Client: How does an antibody grip a patch rich in proline, methionine and other nonpolar side chains while accommodating the charges scattered among them? My target is a TusA family sulfurtransferase from Pseudomonadota.

Target sequence: MIGLMEEVEVLNLRGLKCPMPALLARRRLAVCGVTQIEILTDDPMAAVDIPHMCHQEGHVVVSTTHEGHLARFLLQAASVTE

Starting Fv: VH: QVQLVQSGAEVKKPGSSVKVSCKASGGSIKDLIISWVRQAPGQGLEWMGWIYALTRYTNYAQKFQGRVIITADESSNTAYMELNSLKSEDTAVYYCAKMRPETDDEETFISTLVIDIWGQGTMVTVSS VL: DIVLTQTPLSLPVSLGDQASISCRSSQSLVHYYGFNFVHWYLQKPGQSPKLLIYKVSNRYSGVPDRFSGSGSGTDFTLKISRVEAEDLGVYFCSQLSHYGQITFGAGTKLELK

Here is the predicted structure of the unmutated complex.
Amino acid sequence: MIGLMEEVEVLNLRGLKCPMPALLARRRLAVCGVTQIEILTDDPMAAVDIPHMCHQEGHVVVSTTHEGHLARFLLQAASVTE
Amino acid sequence: QVQLVQSGAEVKKPGSSVKVSCKASGGSIKDLIISWVRQAPGQGLEWMGWIYALTRYTNYAQKFQGRVIITADESSNTAYMELNSLKSEDTAVYYCAKMRPETDDEETFISTLVIDIWGQGTMVTVSS
Amino acid sequence: DIVLTQTPLSLPVSLGDQASISCRSSQSLVHYYGFNFVHWYLQKPGQSPKLLIYKVSNRYSGVPDRFSGSGSGTDFTLKISRVEAEDLGVYFCSQLSHYGQITFGAGTKLELK
């Protein structure tokens, strides 16, 4: 047991417009050792662009919740899904 | 090759609600972004909202915020639009429509959404 | 809200005429990534609308090359080089804002003289 924290890293990307939320999420998911991240967005177009980026890159959208324009995406890196 | 088939015409009284269905075939609804657009008799097109069925994320036109509920059900491969507190001016043909994401020039990210496939329309008449 | 103003509202033609339809946006459709685009739809009598032109100038699959789109900023145009009977109907322009909001122009009815 490594004794590491089990927290999921949160990227607060509120205020950013497409394509920036998807760009930054893609960049973070590509880092070696990253397994999951949580993304916060408030651009409605990010709700289309982030799943699109995940599909192209082989990442998984684990869950999505939203209240108004605020969306939360839990993303799993392709390295975990093989 | 996706096709959208809508429920039949409805006659409603003011103050009631209507729920129109939109069944997809030739593809899974979870992969679709469905928009709802209405057209009053002799009038133009008015966008009401869209849903990305995969995530159930909804985006509504400000005019309809609070009156419209758009949902999708993967098990029946069907999207729904419910409009509450009906008034006579809500008399219209209601369309569901599939949107296609279009990428930027580098084919990396979504730059716009365009409606490419329309359902046949559902006439909703609101009369006393 | 972005308002799209179409002119003319009615366009009577003879078959074989050139036709030109204007769509003017109340705000510039240029944003910090340059991707607010105008799309064009045709609604033939008794039918649902159908996509004709997307992203200003791209013809949708099956759309004849007599249709062309152009424009930028606030001014956009749809042209038909030689009108055929199957082209009659109502033409709508549309846009998607960076808030994911869609608006349509009021429509231009292309009809025989």

Consultant: It needs close packing without stranding a charge away from water or a partner. Every structure and outcome here is a computer prediction, not a measurement. Numbering runs sequentially along each chain. Swaps are always in the binder, whose residues carry VH or VL; other numbered residues are the target's.

Client: What happens with VH Tyr57→Asp, Thr58→Leu and Ile110→Arg, plus VL Tyr33→His?

Consultant: VH Tyr57 lies against Pro44, Ala47, His66 and Ala71, and its neighbour grazes His66. The isoleucine meets Val48, Asp49 and His52, while VL Tyr33 covers Pro19 and Met20. This mutant ranks far lower, so the start remains the working design. No reliable pose emerges, perhaps because charges replace packing side chains.

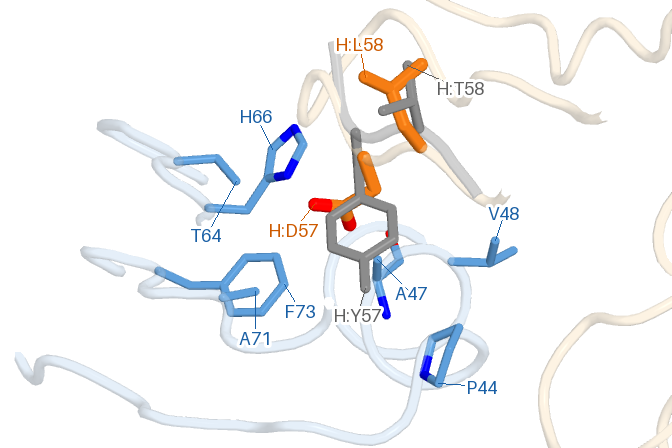
VH Tyr57→Asp and Thr58→Leu overlaid on the earlier pose near Pro44 and His66, with old side chains gray, new ones orange and target residues blue. Dashes in these pictures mark polar contacts in a single prediction; the text counts only contacts that most of the models share.

Client: And VH Tyr52→Gly, Tyr57→Ser and Ile110→His, with VL Gly100→Ile?

Consultant: VH Tyr52 rests on Val48 and Pro51, VL Gly100 brushes Met45, and the others sit as described. Predicted binding is much weaker. The binder cannot be placed confidently; removing both rings probably sacrifices too much surface.

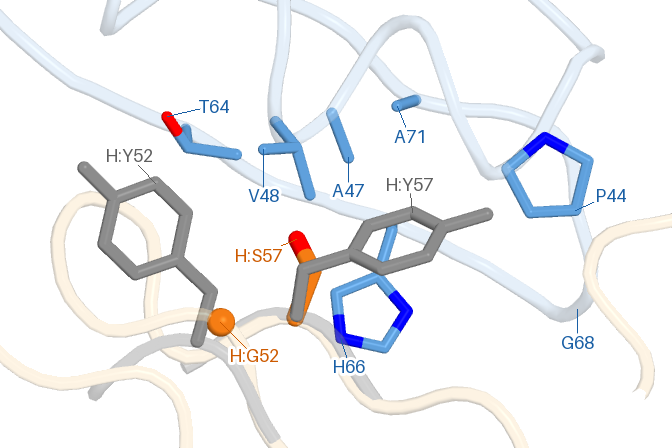
VH Tyr57→Ser and Tyr52→Gly overlaid on the earlier pose near Pro44, Val48 and His66.

Client: What about VH Tyr52→Asn, Thr55→Val and Ser111→Lys, with VL His98→Arg?

Consultant: The tyrosine covers Val48 and Pro51, the threonine meets Thr64, the serine has no steady partner, and the histidine skims Lys17 and Asp43. The mutant ranks higher and becomes the working design. VH Asn52 hydrogen-bonds to Ala47's backbone, and VH Val55 touches Pro51 as well as Thr64. These CDR-H2 changes may explain the gain, though neither is isolated.

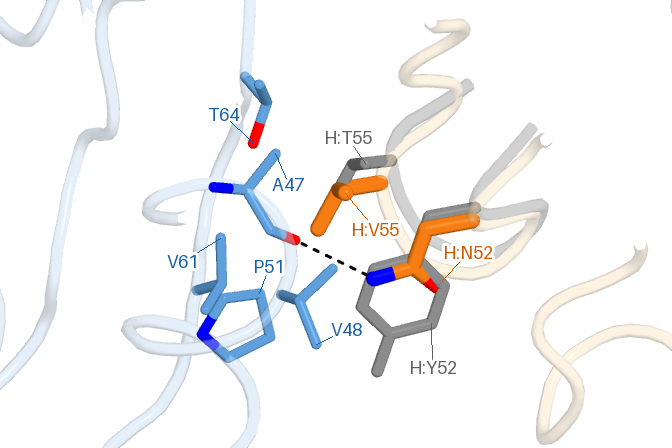
VH Thr55→Val and Tyr52→Asn beside Ala47, Pro51 and Thr64.

Client: How do VH Thr58→Ser and Pro101→Val fare with VL Tyr99→Glu and Gly100→Ala?

Consultant: The threonine grazes His66, the proline lacks steady contact, the tyrosine leans on Lys17, and the glycine brushes Met45. This mutant is predicted to bind more tightly, and all its swaps carry forward. VH Val101 reaches Val48 and His52, VL Ala100 meets Pro44 and Met45, and VH Lys111 forms a salt bridge with Asp49. Together these plausibly outweigh packing lost by VH Phe109.

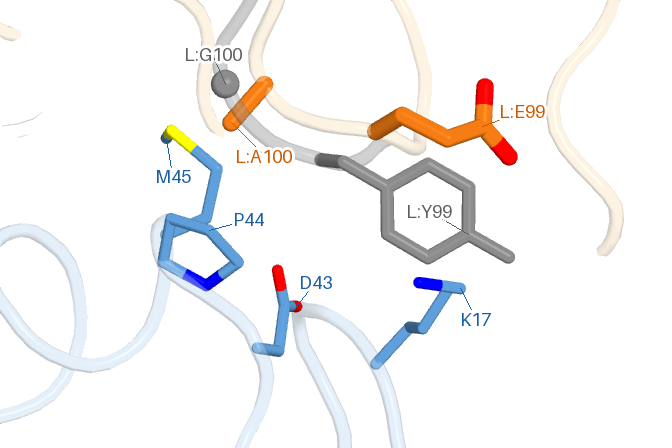
VL Tyr99→Glu and Gly100→Ala beside Lys17, Pro44 and Met45.

Client: And VH Tyr57→Asp, Val101→Tyr and Thr108→Ile, with VL Arg98→Lys?

Consultant: In order, the old residues cover the Pro44 patch, touch Val48 and His52, graze Pro19, and rest on Lys17. The mutant ranks far lower. It has no dependable pose; a lost ring or crowding near Val48 could be responsible.

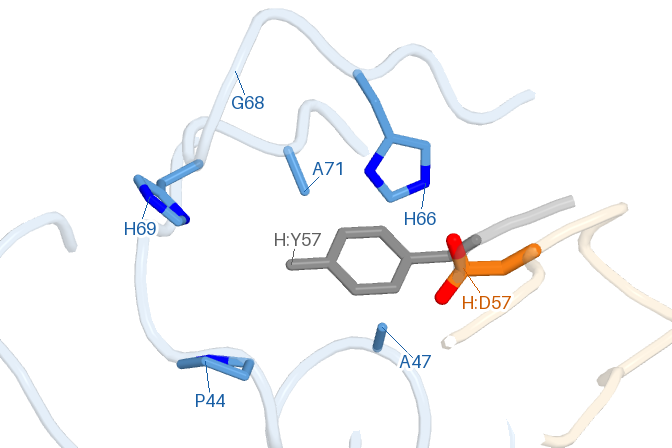
VH Tyr57→Asp beside Pro44, Ala47 and His66.

Client: What of VH Leu54→Phe and Phe109→Ile, with VL Leu96→Phe and Glu99→Arg?

Consultant: The originals respectively skim Pro51, press on Leu23, cover Met45 and brush Lys17. Binding is predicted to be much weaker. Although VH Phe54 reaches Pro51 and Val61, VL Arg99 puts positive charge beside Lys17, and other residues lose packing on Val48, Met45 and Pro44. Repulsion may contribute.

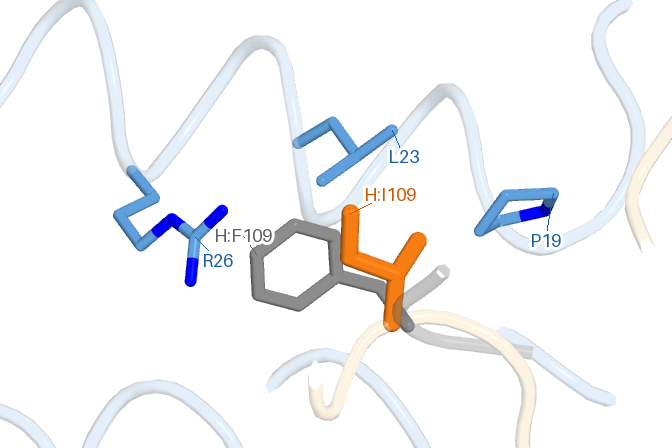
VH Phe109→Ile beside Pro19, Leu23 and Arg26.

Client: And VH Ile33→Asp, Leu54→Arg and Tyr57→Leu, with VL Tyr33→Trp?

Consultant: The VH residues respectively touch Val48, graze Pro51 and cover the Pro44 patch; the VL tyrosine skims Met20. This ranks far lower. No trustworthy pose results, and a carboxylate against nonpolar Val48 is one possible cause.

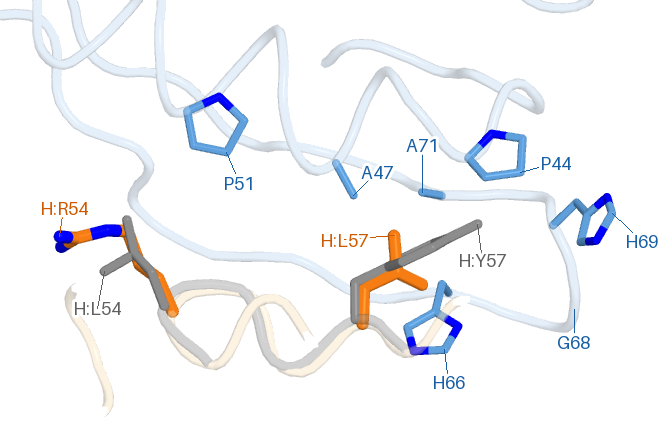
VH Tyr57→Leu and Leu54→Arg overlaid on the earlier pose near Pro44, Pro51 and His66.

Client: How about VH Asn52→His, Leu54→Ile and Val55→Ser, with VL Ala100→Tyr?

Consultant: The asparagine bonds to Ala47, the leucine grazes Pro51, the valine meets Pro51 and Thr64, and the alanine touches Pro44 and Met45. The mutant is predicted to bind far more weakly. Its placement is uncertain, possibly because several close fits change at once.

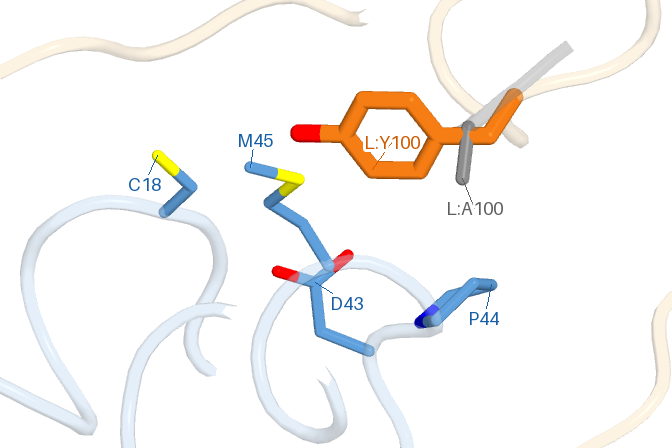
VL Ala100→Tyr beside Asp43, Pro44 and Met45.

Client: And VH Arg56→Lys with Asn59→Arg?

Consultant: The arginine's backbone hydrogen-bonds to His66, and the asparagine rests on Pro44. The pair ranks higher and joins the working design. VH Arg59 keeps Pro44, while VH Lys56 only brushes Thr64 and His66. The benefit may be indirect: VH Trp50 and VH Val55 both gain Ala47, and the valine adds a backbone hydrogen bond to Thr64.

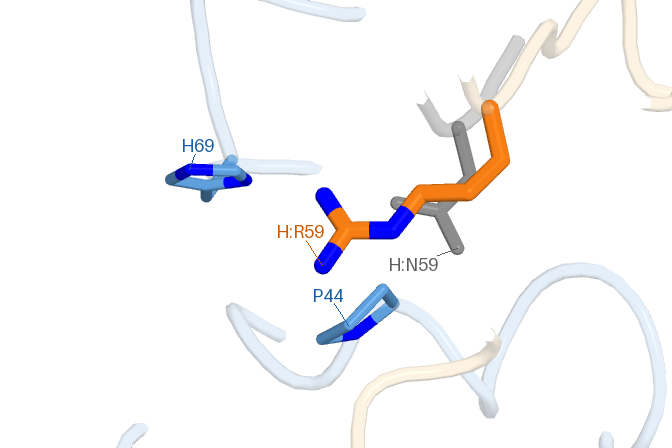
VH Asn59→Arg beside Pro44 and His69.

Client: What about VH Val55→Ala with VL Arg98→Tyr?

Consultant: The valine now nestles among Ala47, Pro51, Thr64 and Phe73, and the arginine hydrogen-bonds to Cys18's backbone. Predicted binding is far weaker. Alanine's packing shrinks to Ala47, and tyrosine loses the Cys18 bond. Either loss could matter.

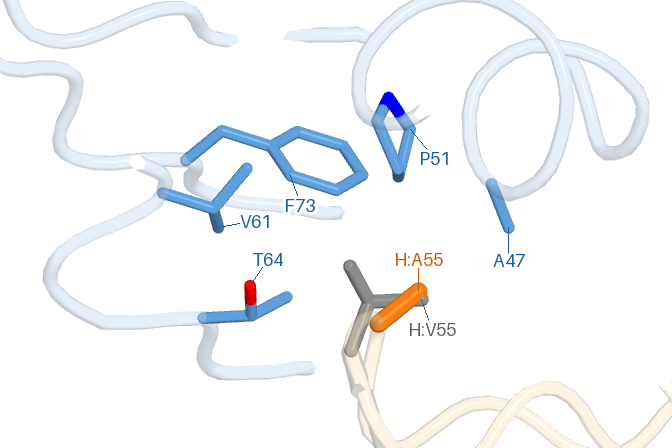
VH Val55→Ala among Ala47, Pro51, Thr64 and Phe73.

Client: And VH Thr108→Ile and Ile110→Pro, with VL Tyr33→Phe and Arg98→Trp?

Consultant: The threonine grazes Pro19, the isoleucine rests on it, the tyrosine covers Pro19 and Met20, and the arginine bonds to Cys18. This mutant ranks lower. Phenylalanine preserves the ring's contacts, but proline gives up Pro19 and tryptophan loses the hydrogen bond, probably loosening the hold there.

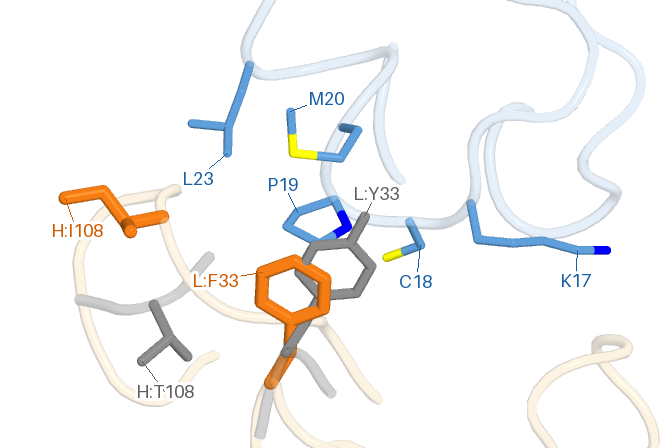
VL Tyr33→Phe and VH Thr108→Ile near Pro19 and Met20.

Client: How does VH Ile110→Arg fare with VL Leu96→Ser?

Consultant: The isoleucine touches Pro19 and the leucine Met45. The mutant is predicted to bind more weakly. Arginine still reaches Pro19, but serine has no steady contact, suggesting a cost to leaving Met45 less covered.

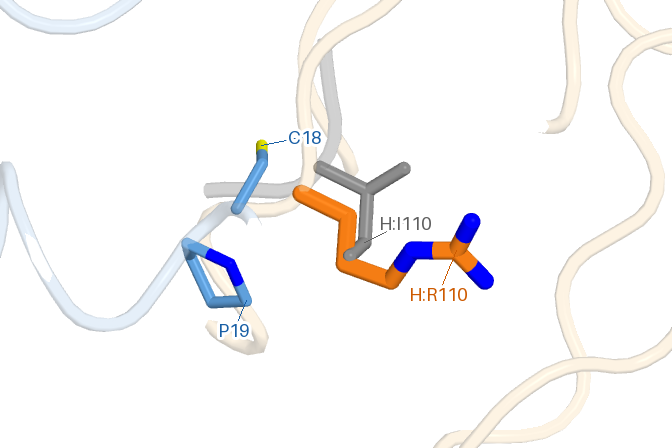
VH Ile110→Arg beside Cys18 and Pro19.

Client: And VH Val55→Leu with Leu113→Met?

Consultant: The valine occupies its niche by Pro51 and Phe73; the leucine touches Val48. This ranks far lower. Methionine retains Val48, but VH Leu55 loses Pro51, Phe73 and the backbone hydrogen bonds, and VH Tyr57 leaves Pro44. Shape seems to matter beyond hydrophobicity.

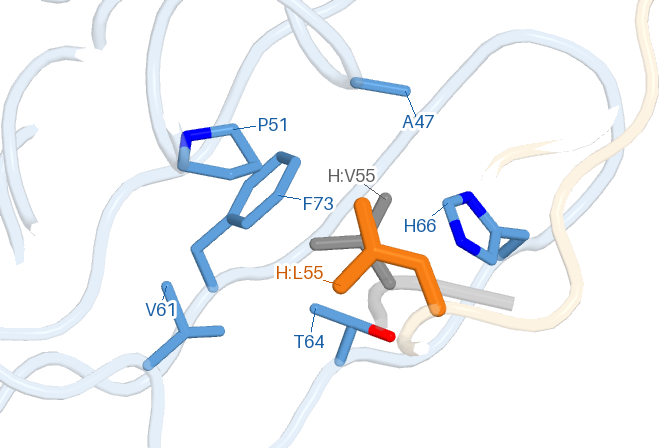
VH Val55→Leu among Ala47, Pro51, Thr64 and Phe73.

Client: What about VH Phe109→Asp with VL Ala100→Tyr?

Consultant: The phenylalanine lies on Leu23 and Arg26, the alanine on Pro44 and Met45. Much weaker binding is predicted. Aspartate forms a salt bridge with Arg26 and tyrosine keeps alanine's partners, but VL Glu99 loses its salt bridge to Lys17, and CDR-H2 loses contacts with Ala47 and Thr64. The bulky tyrosine may displace the binder.

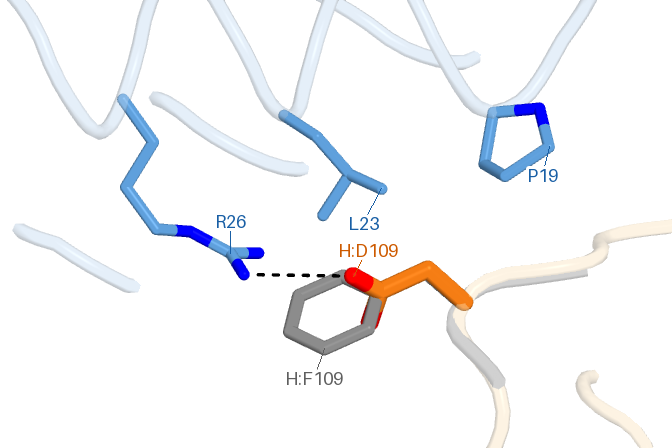
VH Phe109→Asp beside Pro19, Leu23 and Arg26.

Client: And VL Tyr33→Phe with Ser97→Lys?

Consultant: The tyrosine covers Pro19 and Met20, and the serine skims Met45. The mutant ranks lower. Phenylalanine keeps only Pro19, and lysine finds no steady partner. Since the same ring swap retains Met20 in an earlier mutant, the cause is unclear.

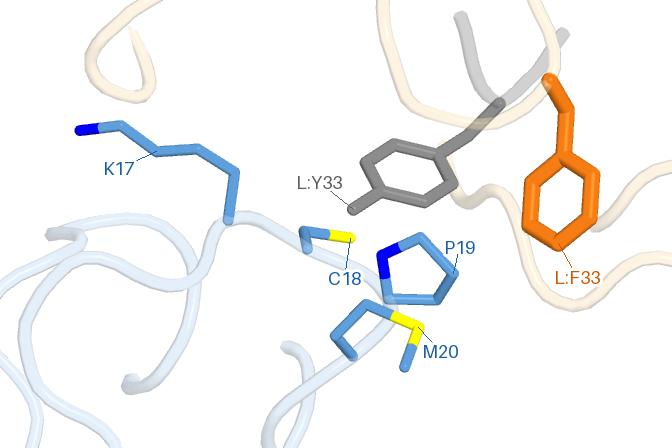
VL Tyr33→Phe beside Pro19 and Met20.

Client: What of VH Trp50→Tyr and Phe109→Trp, with VL Ser97→Thr and Glu99→Ile?

Consultant: The tryptophan covers Ala47 and Val48, the phenylalanine Leu23 and Arg26; the serine brushes Met45, and the glutamate pairs with Lys17. This ranks far lower. Without a reliable pose, resized rings and the missing charge are only suspects.

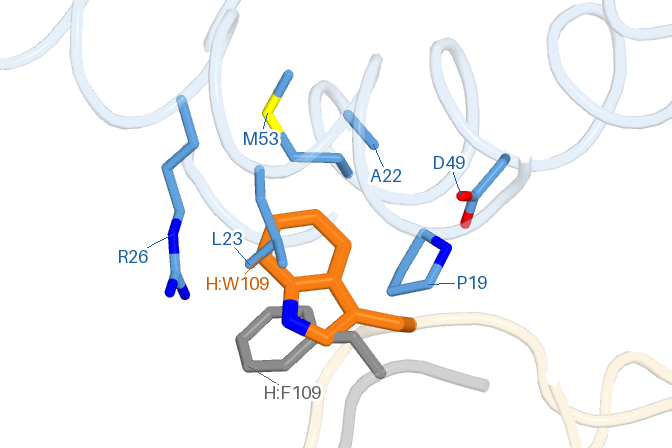
VH Phe109→Trp near Pro19, Leu23 and Arg26.

Client: And VH Phe109→Asp and Leu113→Asp, with VL Tyr33→Arg and Ser97→Asp?

Consultant: The VH pair covers Leu23, Arg26 and Val48; the VL pair touches Pro19, Met20 and, lightly, Met45. Predicted binding is far weaker. No convincing pose appears, plausibly because so much charge suits these mostly nonpolar partners poorly.

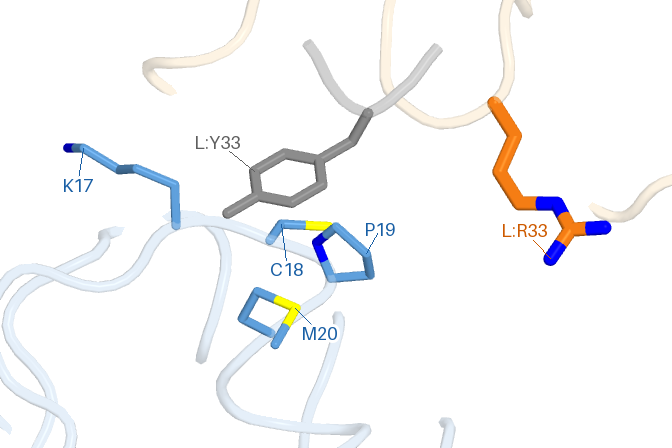
VL Tyr33→Arg overlaid on the earlier pose near Pro19 and Met20.

Client: How about VH Leu54→Ala, Tyr57→Asp and Phe109→Tyr, with VL Leu96→Pro?

Consultant: The VH leucine grazes Pro51; the tyrosine covers Pro44, Ala47 and His66; the phenylalanine meets Leu23 and Arg26; and the VL leucine touches Met45. The mutant ranks far lower. VH Tyr109 adds Pro19, but aspartate loses Pro44, and neither alanine nor proline makes steady contact. The lost packing probably dominates.

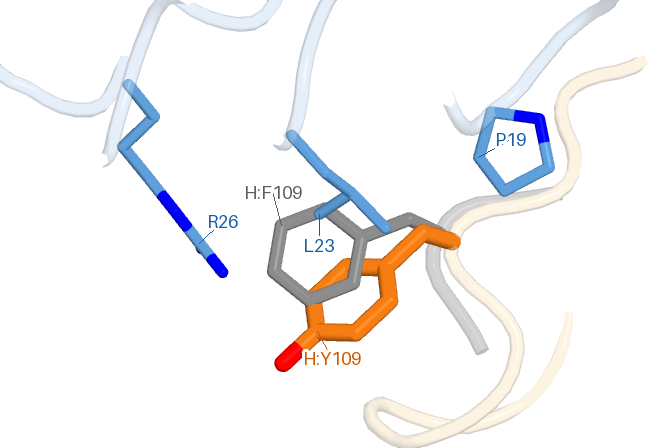
VH Phe109→Tyr beside Pro19, Leu23 and Arg26.

Client: Which design comes out best overall?

Consultant: The working design carrying VH Tyr52→Asn, Thr55→Val, Arg56→Lys, Thr58→Ser, Asn59→Arg, Pro101→Val and Ser111→Lys, with VL His98→Arg, Tyr99→Glu and Gly100→Ala. It ranks far higher than the start, and its interface is confidently predicted.

Its sequence: VH: QVQLVQSGAEVKKPGSSVKVSCKASGGSIKDLIISWVRQAPGQGLEWMGWINALVKYSRYAQKFQGRVIITADESSNTAYMELNSLKSEDTAVYYCAKMRVETDDEETFIKTLVIDIWGQGTMVTVSS VL: DIVLTQTPLSLPVSLGDQASISCRSSQSLVHYYGFNFVHWYLQKPGQSPKLLIYKVSNRYSGVPDRFSGSGSGTDFTLKISRVEAEDLGVYFCSQLSREAQITFGAGTKLELK

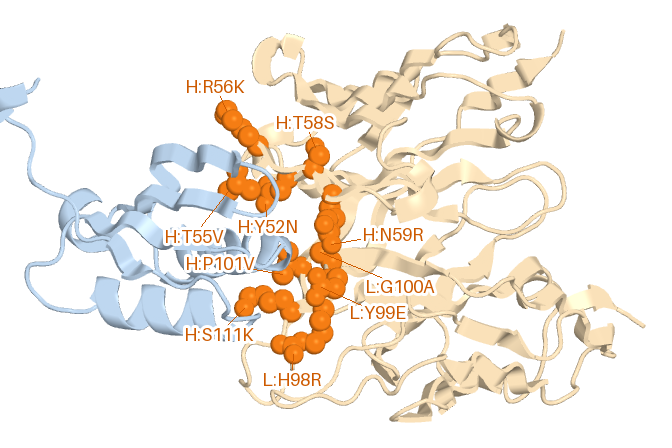
The final complex, with the target pale blue, the binder pale orange and side chains that differ from the start as orange spheres.

Client: So what does this target want from a binder?

Consultant: The predictions favor closely fitted nonpolar packing. That means rings at VH Trp50 and VH Tyr57 over Pro44, Ala47 and Val48, a compact VH Val55 by Pro51 and Phe73, and VH Val101 and VH Leu113 on Val48. VL Leu96 and a small VL Ala100 cover Met45, while VH Phe109, VH Ile110 and VL Tyr33 hold the stretch from Pro19 to Arg26.

They favor polar groups that have partners: VH Asn52 and VL Arg98 on the target's backbone, VH Lys111 with Asp49, and VL Glu99 with Lys17. Because the swaps come in groups, individual preferences remain inferences. Still, the predictions argue against trading packing side chains for charges, resizing VH Val55, putting bulk at VL Ala100, or reversing VL Glu99's charge beside Lys17.